A site that mixes positive charge, hydrogen-bonding groups and greasy aromatic surface poses a chemical problem: a binder must cover the nonpolar parts while giving each polar group it buries a partner to replace water. Here that site belongs to chloroplastic FAD synthetase 1 (RIBF1) of Arabidopsis thaliana, and the binder is a nanobody.

Target sequence: AEGLSPVAGGIVALGKFDALHIGHRELAIQAARIGTPYLLSFVGLAEVLGWKPRAPIVAKCDRKRVLSSWASYCGNIAPVEFEIEFASVRHLNPQQFVEKLSRELRVCGVVAGENYRFGYRASGDASELVRLCKDFGISAYIINSVMDKNQVSVNTEEEDSKSKERGQVSSTRVRHALAAGDVRYVTELLGRPHRVISRTRTQDLTSKRGRISLQTSSLLNLPPGNGVYKACSLIVGDKHPISCKVIVDTSNLYIETEEERFHNSDESQEFQLLGIEFG

Starting nanobody: ELQLVESGGGLVQAGGSLTVSCAASGFTFMDYAMGWSRQAPGKERELVAAITYGGYTYYADTVKGRFTISRDNAKNTLYLQMNSLKPEDTAMYYCAAKSSYWEDLSEDFDYWGQGTQVTVSG

Folding the sequences together gives this model.
Amino acid sequence: AEGLSPVAGGIVALGKFDALHIGHRELAIQAARIGTPYLLSFVGLAEVLGWKPRAPIVAKCDRKRVLSSWASYCGNIAPVEFEIEFASVRHLNPQQFVEKLSRELRVCGVVAGENYRFGYRASGDASELVRLCKDFGISAYIINSVMDKNQVSVNTEEEDSKSKERGQVSSTRVRHALAAGDVRYVTELLGRPHRVISRTRTQDLTSKRGRISLQTSSLLNLPPGNGVYKACSLIVGDKHPISCKVIVDTSNLYIETEEERFHNSDESQEFQLLGIEFG
Amino acid sequence: ELQLVESGGGLVQAGGSLTVSCAASGFTFMDYAMGWSRQAPGKERELVAAITYGGYTYYADTVKGRFTISRDNAKNTLYLQMNSLKPEDTAMYYCAAKSSYWEDLSEDFDYWGQGTQVTVSG
């Protein structure tokens, strides 16, 4: 029974992995240098905390693709996400959580960032994580923050090109960059183009004149801010990406392409998943 | 319902001082890390400072030594004392809250107030 934990013997990265940005990727890379890499994710946060839910940065259905793309950084082993209901751990103190990692989950090690907080009321910090892991026979590795170096290549070369660090890469920066429509900066923070997923009616994929009209309510994750994005790709099923222009407004997202036929091979379904990459 | 209401912003001369505050209601204040972020026109939002229930603090390098974050858990109030103000500190300052659970303190805040404007002239 105890040996049946999906993460037994593995190295788990600890954090909140909403964005899967390059800082999150670094945790997975370091876990993979030590053993089998996992991301330990919490679900059910909004319900437990009573907060209004926010659109996720990465659609749930797209998370596996993103993690698979990290395999080349992780010794050809894509990290696997393991989910824990937040309600089941919310009130644990730091020692109780580390005991859970050791006794219930049977992990061999953990990686965490230097500013990591855990346990009830954030009572544990990274140094306490190390101490407690030692007490419970788990290896613990504290990873330096990944800094945002803002690589914008504008034609102005004042002091900005010295690239003084602008602070830690964070999900907050990703969200703000998305809201500003700065999809190139989002790509730098994420280490990949931002992909928005839509659950789209099949009939809308057959619209004439090379334009697809979607409601923003059909999107499964956070789009960039209102604007026109000329260098985008449309992904329908397993087909090669189709170059497109995307227009985002408050209520609608419009996809314009020269291709008039972009059906998935399965025409019998009422809805299909549509990927839109910005940048 | 969770509410964060900032106050205390205004116009101040370079080199001066100002304290902004944030009244929190509709949640158990002691369960949350609190913070201040700022956004100047045309700039991205920057986390300025954060504080846990137990008093652990974080400061952005741009304000370290000049700004002090504090919280009064009995009054459900968050403060930011800003000294030696520079024109570069001109921004809308937002109070923020995040669950105290289980992530990097500087990562992501879940709830935001409407902001209070601080303008530094000189």
């Amino acid at each position: 029974a105890e040996g049946l934990s999906p993460v037994a013997g593995g190295i788990v990265a600890l954090g909140k992995f909403d964005a899967l940005h390059i800082g999150h990727r670094e945790l997975a890379i370091q876990a993979a240098r030590i053993g089998t890499p996992y991301l330990l994710s919490f679900v059910g946060l909004a319900e437990v905390l009573g907060w209004k839910p926010r659109a996720p940065i990465v659609a749930k259905c797209d998370r596996k693709r993103v993690l698979s793309s990290w395999a080349s950084y992780c010794g050809n082993i894509a990290p696997v996400e393991f989910e824990i209901e937040f309600a089941s751990v919310r009130h644990l103190n730091p020692q109780q959580f580390v005991e859970k990692l050791s006794r219930e989950l049977r992990v061999c090690g953990v990686v965490a960032g230097e500013n990591y907080r855990f346990g009830y009321r954030a009572s544990g910090d990274a140094s306490e994580l190390v101490r407690l892991c030692k007490d419970f026979g788990i290896s613990a590795y504290i990873i330096n923050s990944v800094m945002d170096k803002n690589q914008v290549s504008v034609n102005t070369e004042e002091e900005d090109s010295k690239s003084k660090e602008r602070g830690q890469v964070s999900s907050t920066r990703v969200r703000h960059a998305l809201a500003a429509g700065d999809v190139r900066y989002v790509t730098e923070l994420l280490g990949r183009p931002h992909r928005v997923i839509s659950r789209t009616r099949t009939q809308d994929l057959t619209s004439k004149r090379g334009r697809i009209s979607l409601q923003t309510s059909s999107l499964l994750n956070l789009p960039p801010g209102n604007g026109v994005y000329k260098a985008c790709s449309l992904i329908v099923g397993d087909k090669h990406p189709i170059s497109c222009k995307v227009i985002v407004d408050t209520s609608n997202l419009y996809i314009e392409t020269e291709e008039e036929r972009f059906h998935n091979s399965d025409e019998s379904q009422e809805f299909q998943l549509l990927g839109i990459e910005f940048g | 319902e969770l509410q964060l209401v900032e106050s205390g912003g205004g116009l101040v001369q370079a080199g001066g001082s100002l304290t902004v505050s944030c009244a929190a209601s509709g949640f158990t204040f002691m369960d949350y890390a609190m913070g201040w972020s700022r956004q100047a026109p045309g700039k991205e939002r920057e986390l300025v400072a954060a504080i846990t229930y137990g008093g652990y603090t974080y400061y952005a390098d741009t304000v370290k030594g000049r700004f002090t974050i504090s919280r009064d858990n009995a009054k459900n109030t968050l403060y930011l004392q800003m000294n030696s103000l520079k024109p570069e500190d001109t921004a809308m300052y937002y109070c923020a809250a995040k669950s105290s659970y289980w992530e990097d303190l500087s990562e992501d805040f879940d709830y935001w107030g409407q902001g209070t404007q601080v303008t530094v002239s000189g």

All structures and outcomes below are a model's predictions, plausible but unverified by measurement. Numbering runs sequentially along each chain, not by an antibody scheme. Each mutant is built on the incumbent, the best design so far, and compared with it.

Does the E107S mutant lose affinity for the target?

Prediction: No, affinity is about the same, and the incumbent stays. In CDR3, E107 hydrogen-bonds to target H21, H24 and S171. Serine is shorter and uncharged, but the mutant cannot be placed reliably, so contacts do not explain the tie.

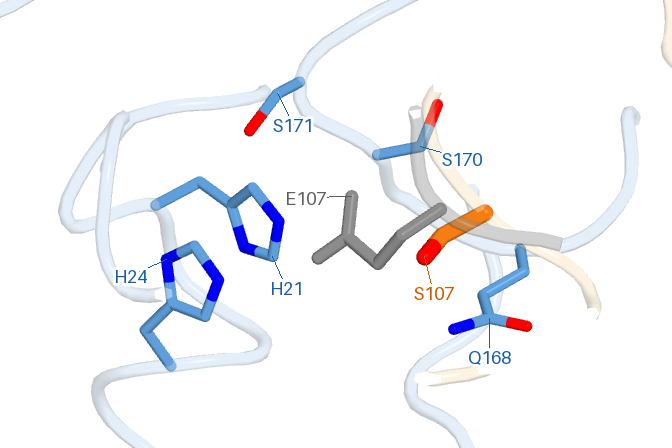
E107S near target H21, H24 and S171, with the old side chain gray, the new one orange and target residues blue. The close-ups each come from a single predicted structure, whose polar contacts are dashed; some don't hold up in repeat predictions, and the text doesn't count them.

How does Y56E alter the interaction between binder and target?

Prediction: It leaves the interaction essentially unaltered and is not kept. In CDR2, Y56 only grazes target R117. Glutamate could in principle pair with that arginine, but the modelled arrangement is too uncertain to tell.

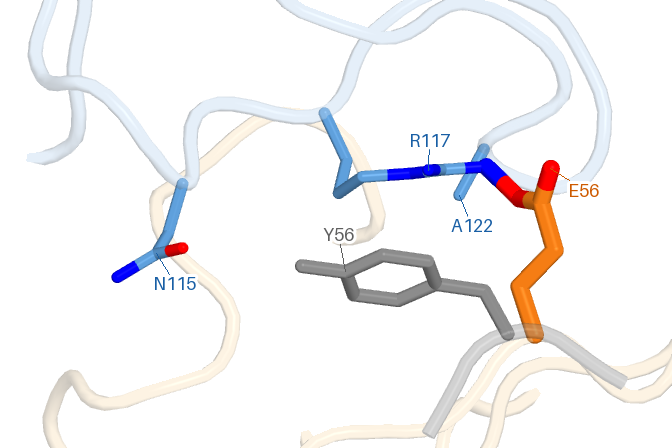
Y56E beside target N115, R117 and A122.

Does the E107D mutant bind more tightly than the incumbent?

Prediction: Yes, it binds more tightly and becomes the incumbent. Aspartate keeps the hydrogen bonds to target H24 and the S171 backbone, and still rests against S170. It gives up those to H21 and the S171 side chain, while its own backbone gains one to target T172. Carrying the same charge on a shorter side chain may let CDR3 sit closer.

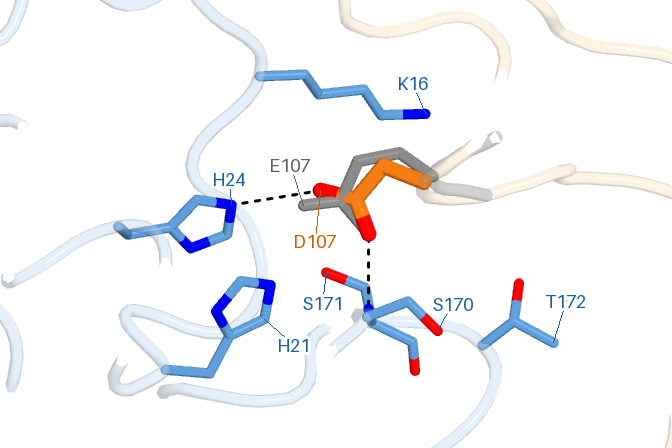
E107D among target H21, H24, S170, S171 and T172.

Does the Y32V/Y58K mutant gain or lose affinity compared with the incumbent?

Prediction: It loses affinity and is set aside. In CDR1, Y32 lies against target L49 and W51 and hydrogen-bonds to W51; valine retains only the W51 packing. In CDR2, position 58 just brushes target N115 before and after. The binder shifts, gaining hydrogen bonds through its T28 but losing the backbone bond from its L105 to target N115. This mutant alone cannot assign blame to either mutation.

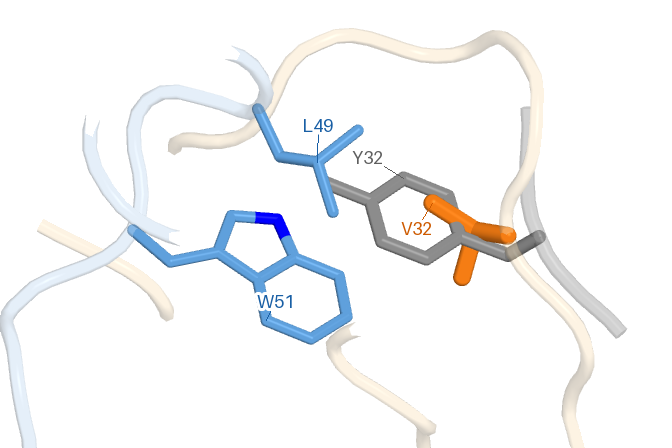
Y32V beside target L49 and W51.

Would swapping the incumbent for the Y32V single mutant improve our hit?

Prediction: No, it is a lateral change, so Y32 stays. Valine again sheds the contact with target L49 and the hydrogen bond to W51, while binder D31 now meets L49. The previous loss therefore probably came from Y58K, alone or combined with Y32V.

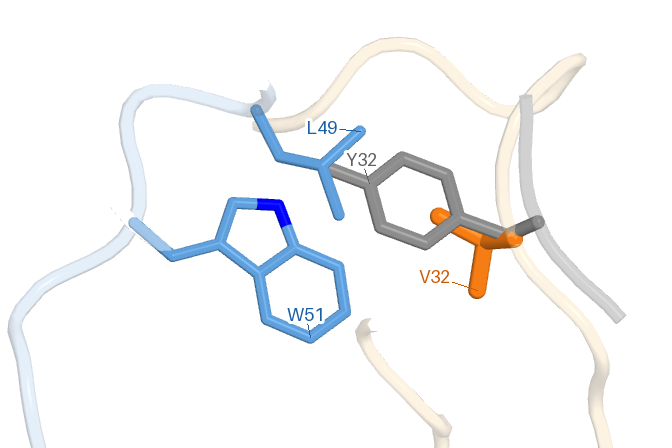
Y32V with target L49 and W51.

Does the M30S/S99P mutant lose affinity for the target?

Prediction: No, it gains affinity, and both mutations are carried forward. In CDR1, either residue at position 30 scarcely reaches target R121. In CDR3, S99 leans on target W51, whereas P99 leans on L49. Framework E44 also gains a salt bridge to target R166. Proline may stiffen the loop and suit this nonpolar patch, but its contribution is not isolated.

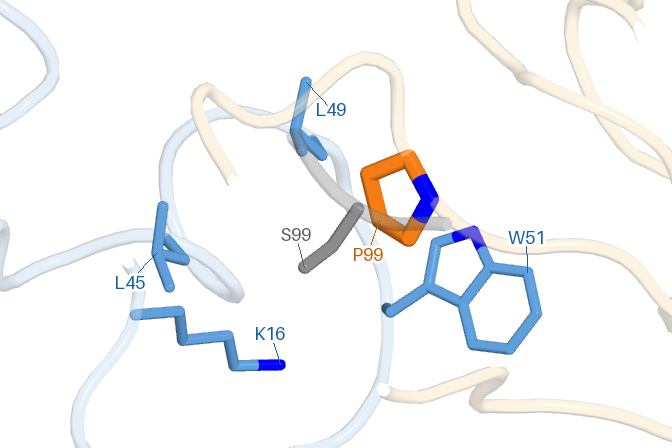
S99P near target L45, L49 and W51.

What does Y53Q do to the interaction with the target?

Prediction: The interaction is slightly diminished, and Y53 stays. Both side chains lie against target R121 from CDR2. Binder D31 gains a salt bridge to that arginine, while binder S100 loses touch with it. An aromatic ring may offer arginine a better surface than glutamine does.

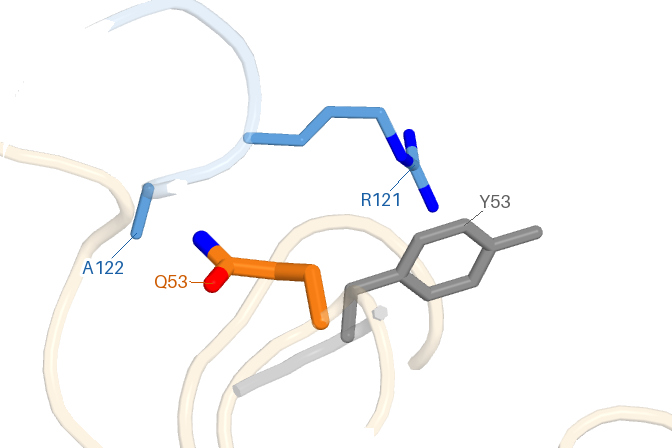
Y53Q beside target R121 and A122.

Does the F109E mutant hold the target more tightly than the incumbent?

Prediction: No; binding is far weaker, and the mutant is dropped. In CDR3, the F109 backbone hydrogen-bonds to target R54 and T172; with glutamate, no dependable arrangement emerges. Backbone bonds alone do not explain this. Perhaps the ring supports the loop, or another acid between binder D108 and D110 crowds like charges.

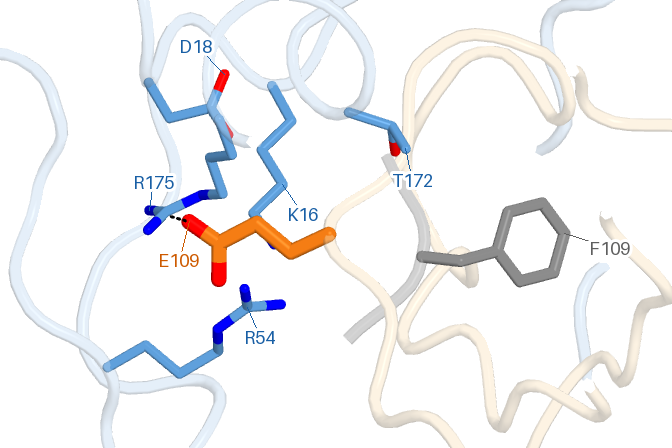
F109E near target D18, R54, T172 and R175.

Compared with the incumbent, does Y56T gain or lose affinity?

Prediction: It loses affinity and is not kept. In this incumbent, Y56 rests against target R117 and D125. Threonine keeps the R117 packing and adds a hydrogen bond there, but leaves D125. Framework bonds to target R166 and R173 disappear as others form, so no single cause stands out.

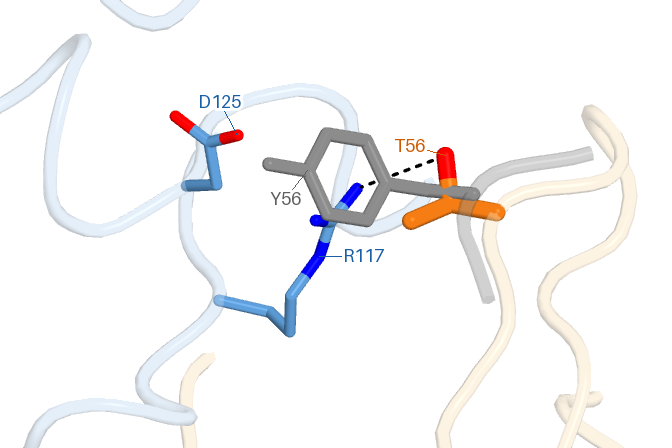
Y56T beside target R117 and D125.

Would replacing the incumbent with the S30M/P99R mutant improve our hit?

Prediction: No, it is a large setback, and the incumbent stands. Binder S30 skims target R121 and P99 contacts target L49, but the mutant has no trustworthy placement. Since earlier incumbents carried M30, suspicion falls on arginine, a long, charged residue beside a nonpolar patch, though it is not tested alone.

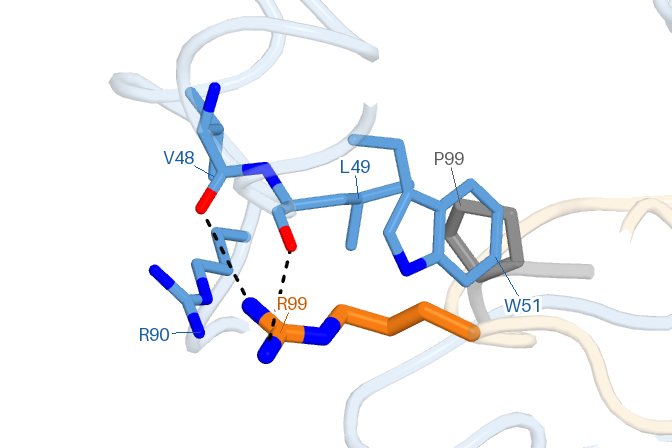
P99R near target V48, L49, W51 and R90.

Does the Y56S mutant lose affinity for the target?

Prediction: No, it gains a great deal and becomes the incumbent. Serine exchanges tyrosine's packing against target R117 and D125 for a hydrogen bond to R117, and the backbone of binder T57 now bonds to R117 too. Threonine also offered a hydroxyl yet fared worse, so serine's small, unbranched shape may be what lets the backbone approach.

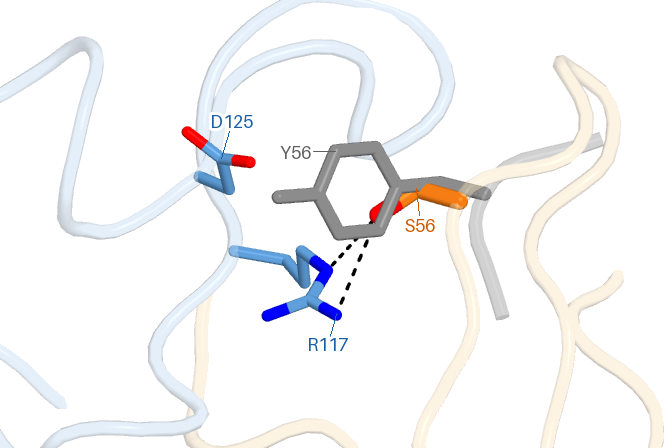
Y56S beside target R117 and D125.

How do W102R and D104W together alter the interaction?

Prediction: The interaction is greatly diminished, and neither is kept. In CDR3, W102 nestles among target F42, F86, V89, F97 and F118, while D104 touches target N115 and hydrogen-bonds to Q168. The mutant's position is uncertain. Charge in a hydrophobic pocket is probably costly, but added bulk at binder position 104 could also contribute.

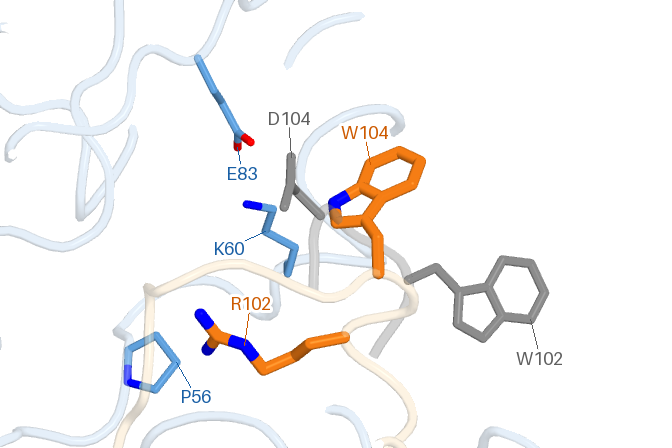
W102R and D104W, with the old binder laid onto the new pose, near target P56, K60 and E83.

Does the S106Y mutant bind more tightly than the incumbent?

Prediction: No; binding is much weaker, so S106 stays. This CDR3 serine hydrogen-bonds to target Q168, whereas tyrosine lies against N115. Despite new contacts elsewhere, binder T52 and S56 lose their hold on target R117, suggesting that the ring is too large to fit without disturbing CDR2.

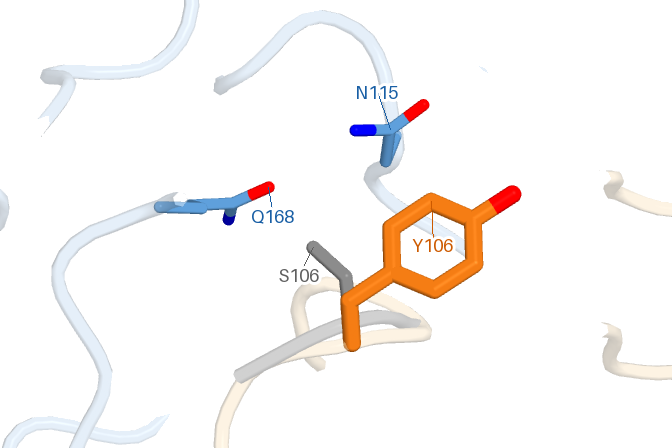
S106Y beside target N115 and Q168.

Does the P99Y mutant gain or lose affinity against the incumbent?

Prediction: Neither; affinity is roughly conserved, and P99 stays. Proline contacts target L49 and W51; tyrosine reaches L45, L49 and F86 and hydrogen-bonds to R90. Losses elsewhere, including the bond from binder D107 to target H21, may offset that wider reach.

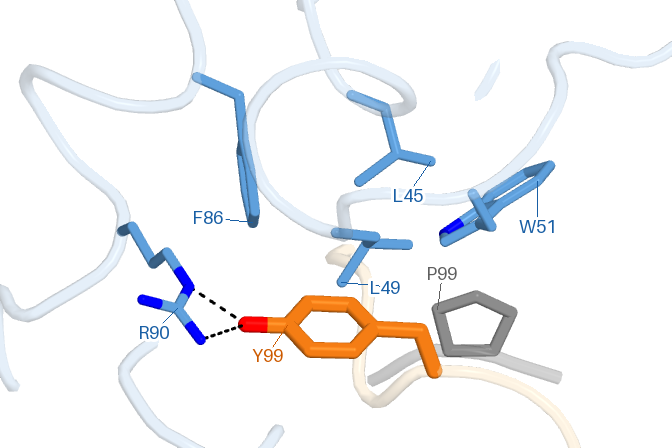
P99Y among target L45, L49, W51, F86 and R90.

The best design overall carries M30S, Y56S, S99P and E107D. Its interface is modelled with confidence, and it is predicted to bind far better than the start.

Final nanobody: ELQLVESGGGLVQAGGSLTVSCAASGFTFSDYAMGWSRQAPGKERELVAAITYGGSTYYADTVKGRFTISRDNAKNTLYLQMNSLKPEDTAMYYCAAKPSYWEDLSDDFDYWGQGTQVTVSG

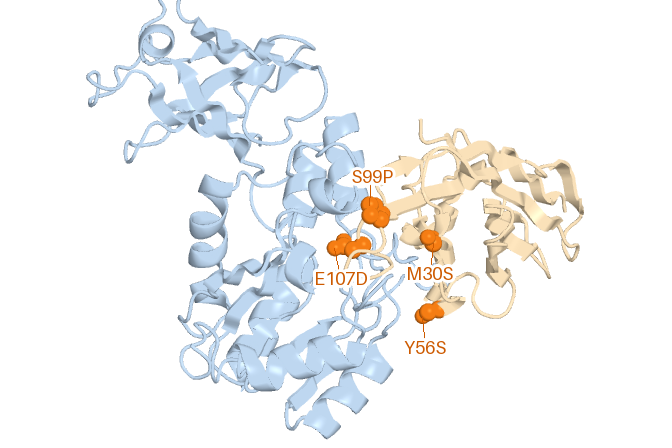
The final complex, with the target pale blue, the binder pale orange and side chains that differ from the start as orange spheres.

For this target, the predictions favor an interface carried by CDR3: tryptophan at binder position 102 for the aromatic pocket, a small hydrogen-bonding residue at 106 for target Q168, and a short acid at 107 for target H21, H24 and S171. Binder D108 and D110 answer the positive charge around target R54, and F109 between them is best retained. In CDR2, they favor serine at 56 facing target R117, tyrosine over lysine at 58 and, mildly, tyrosine at 53. Binder position 99 accepts proline or tyrosine.

They disfavor bulk at 106, glutamate at 109, threonine at 56 and, less certainly, arginine at 99 or 102 and tryptophan at 104. A new local contact appears worthwhile only when the rest of the interface can accommodate it.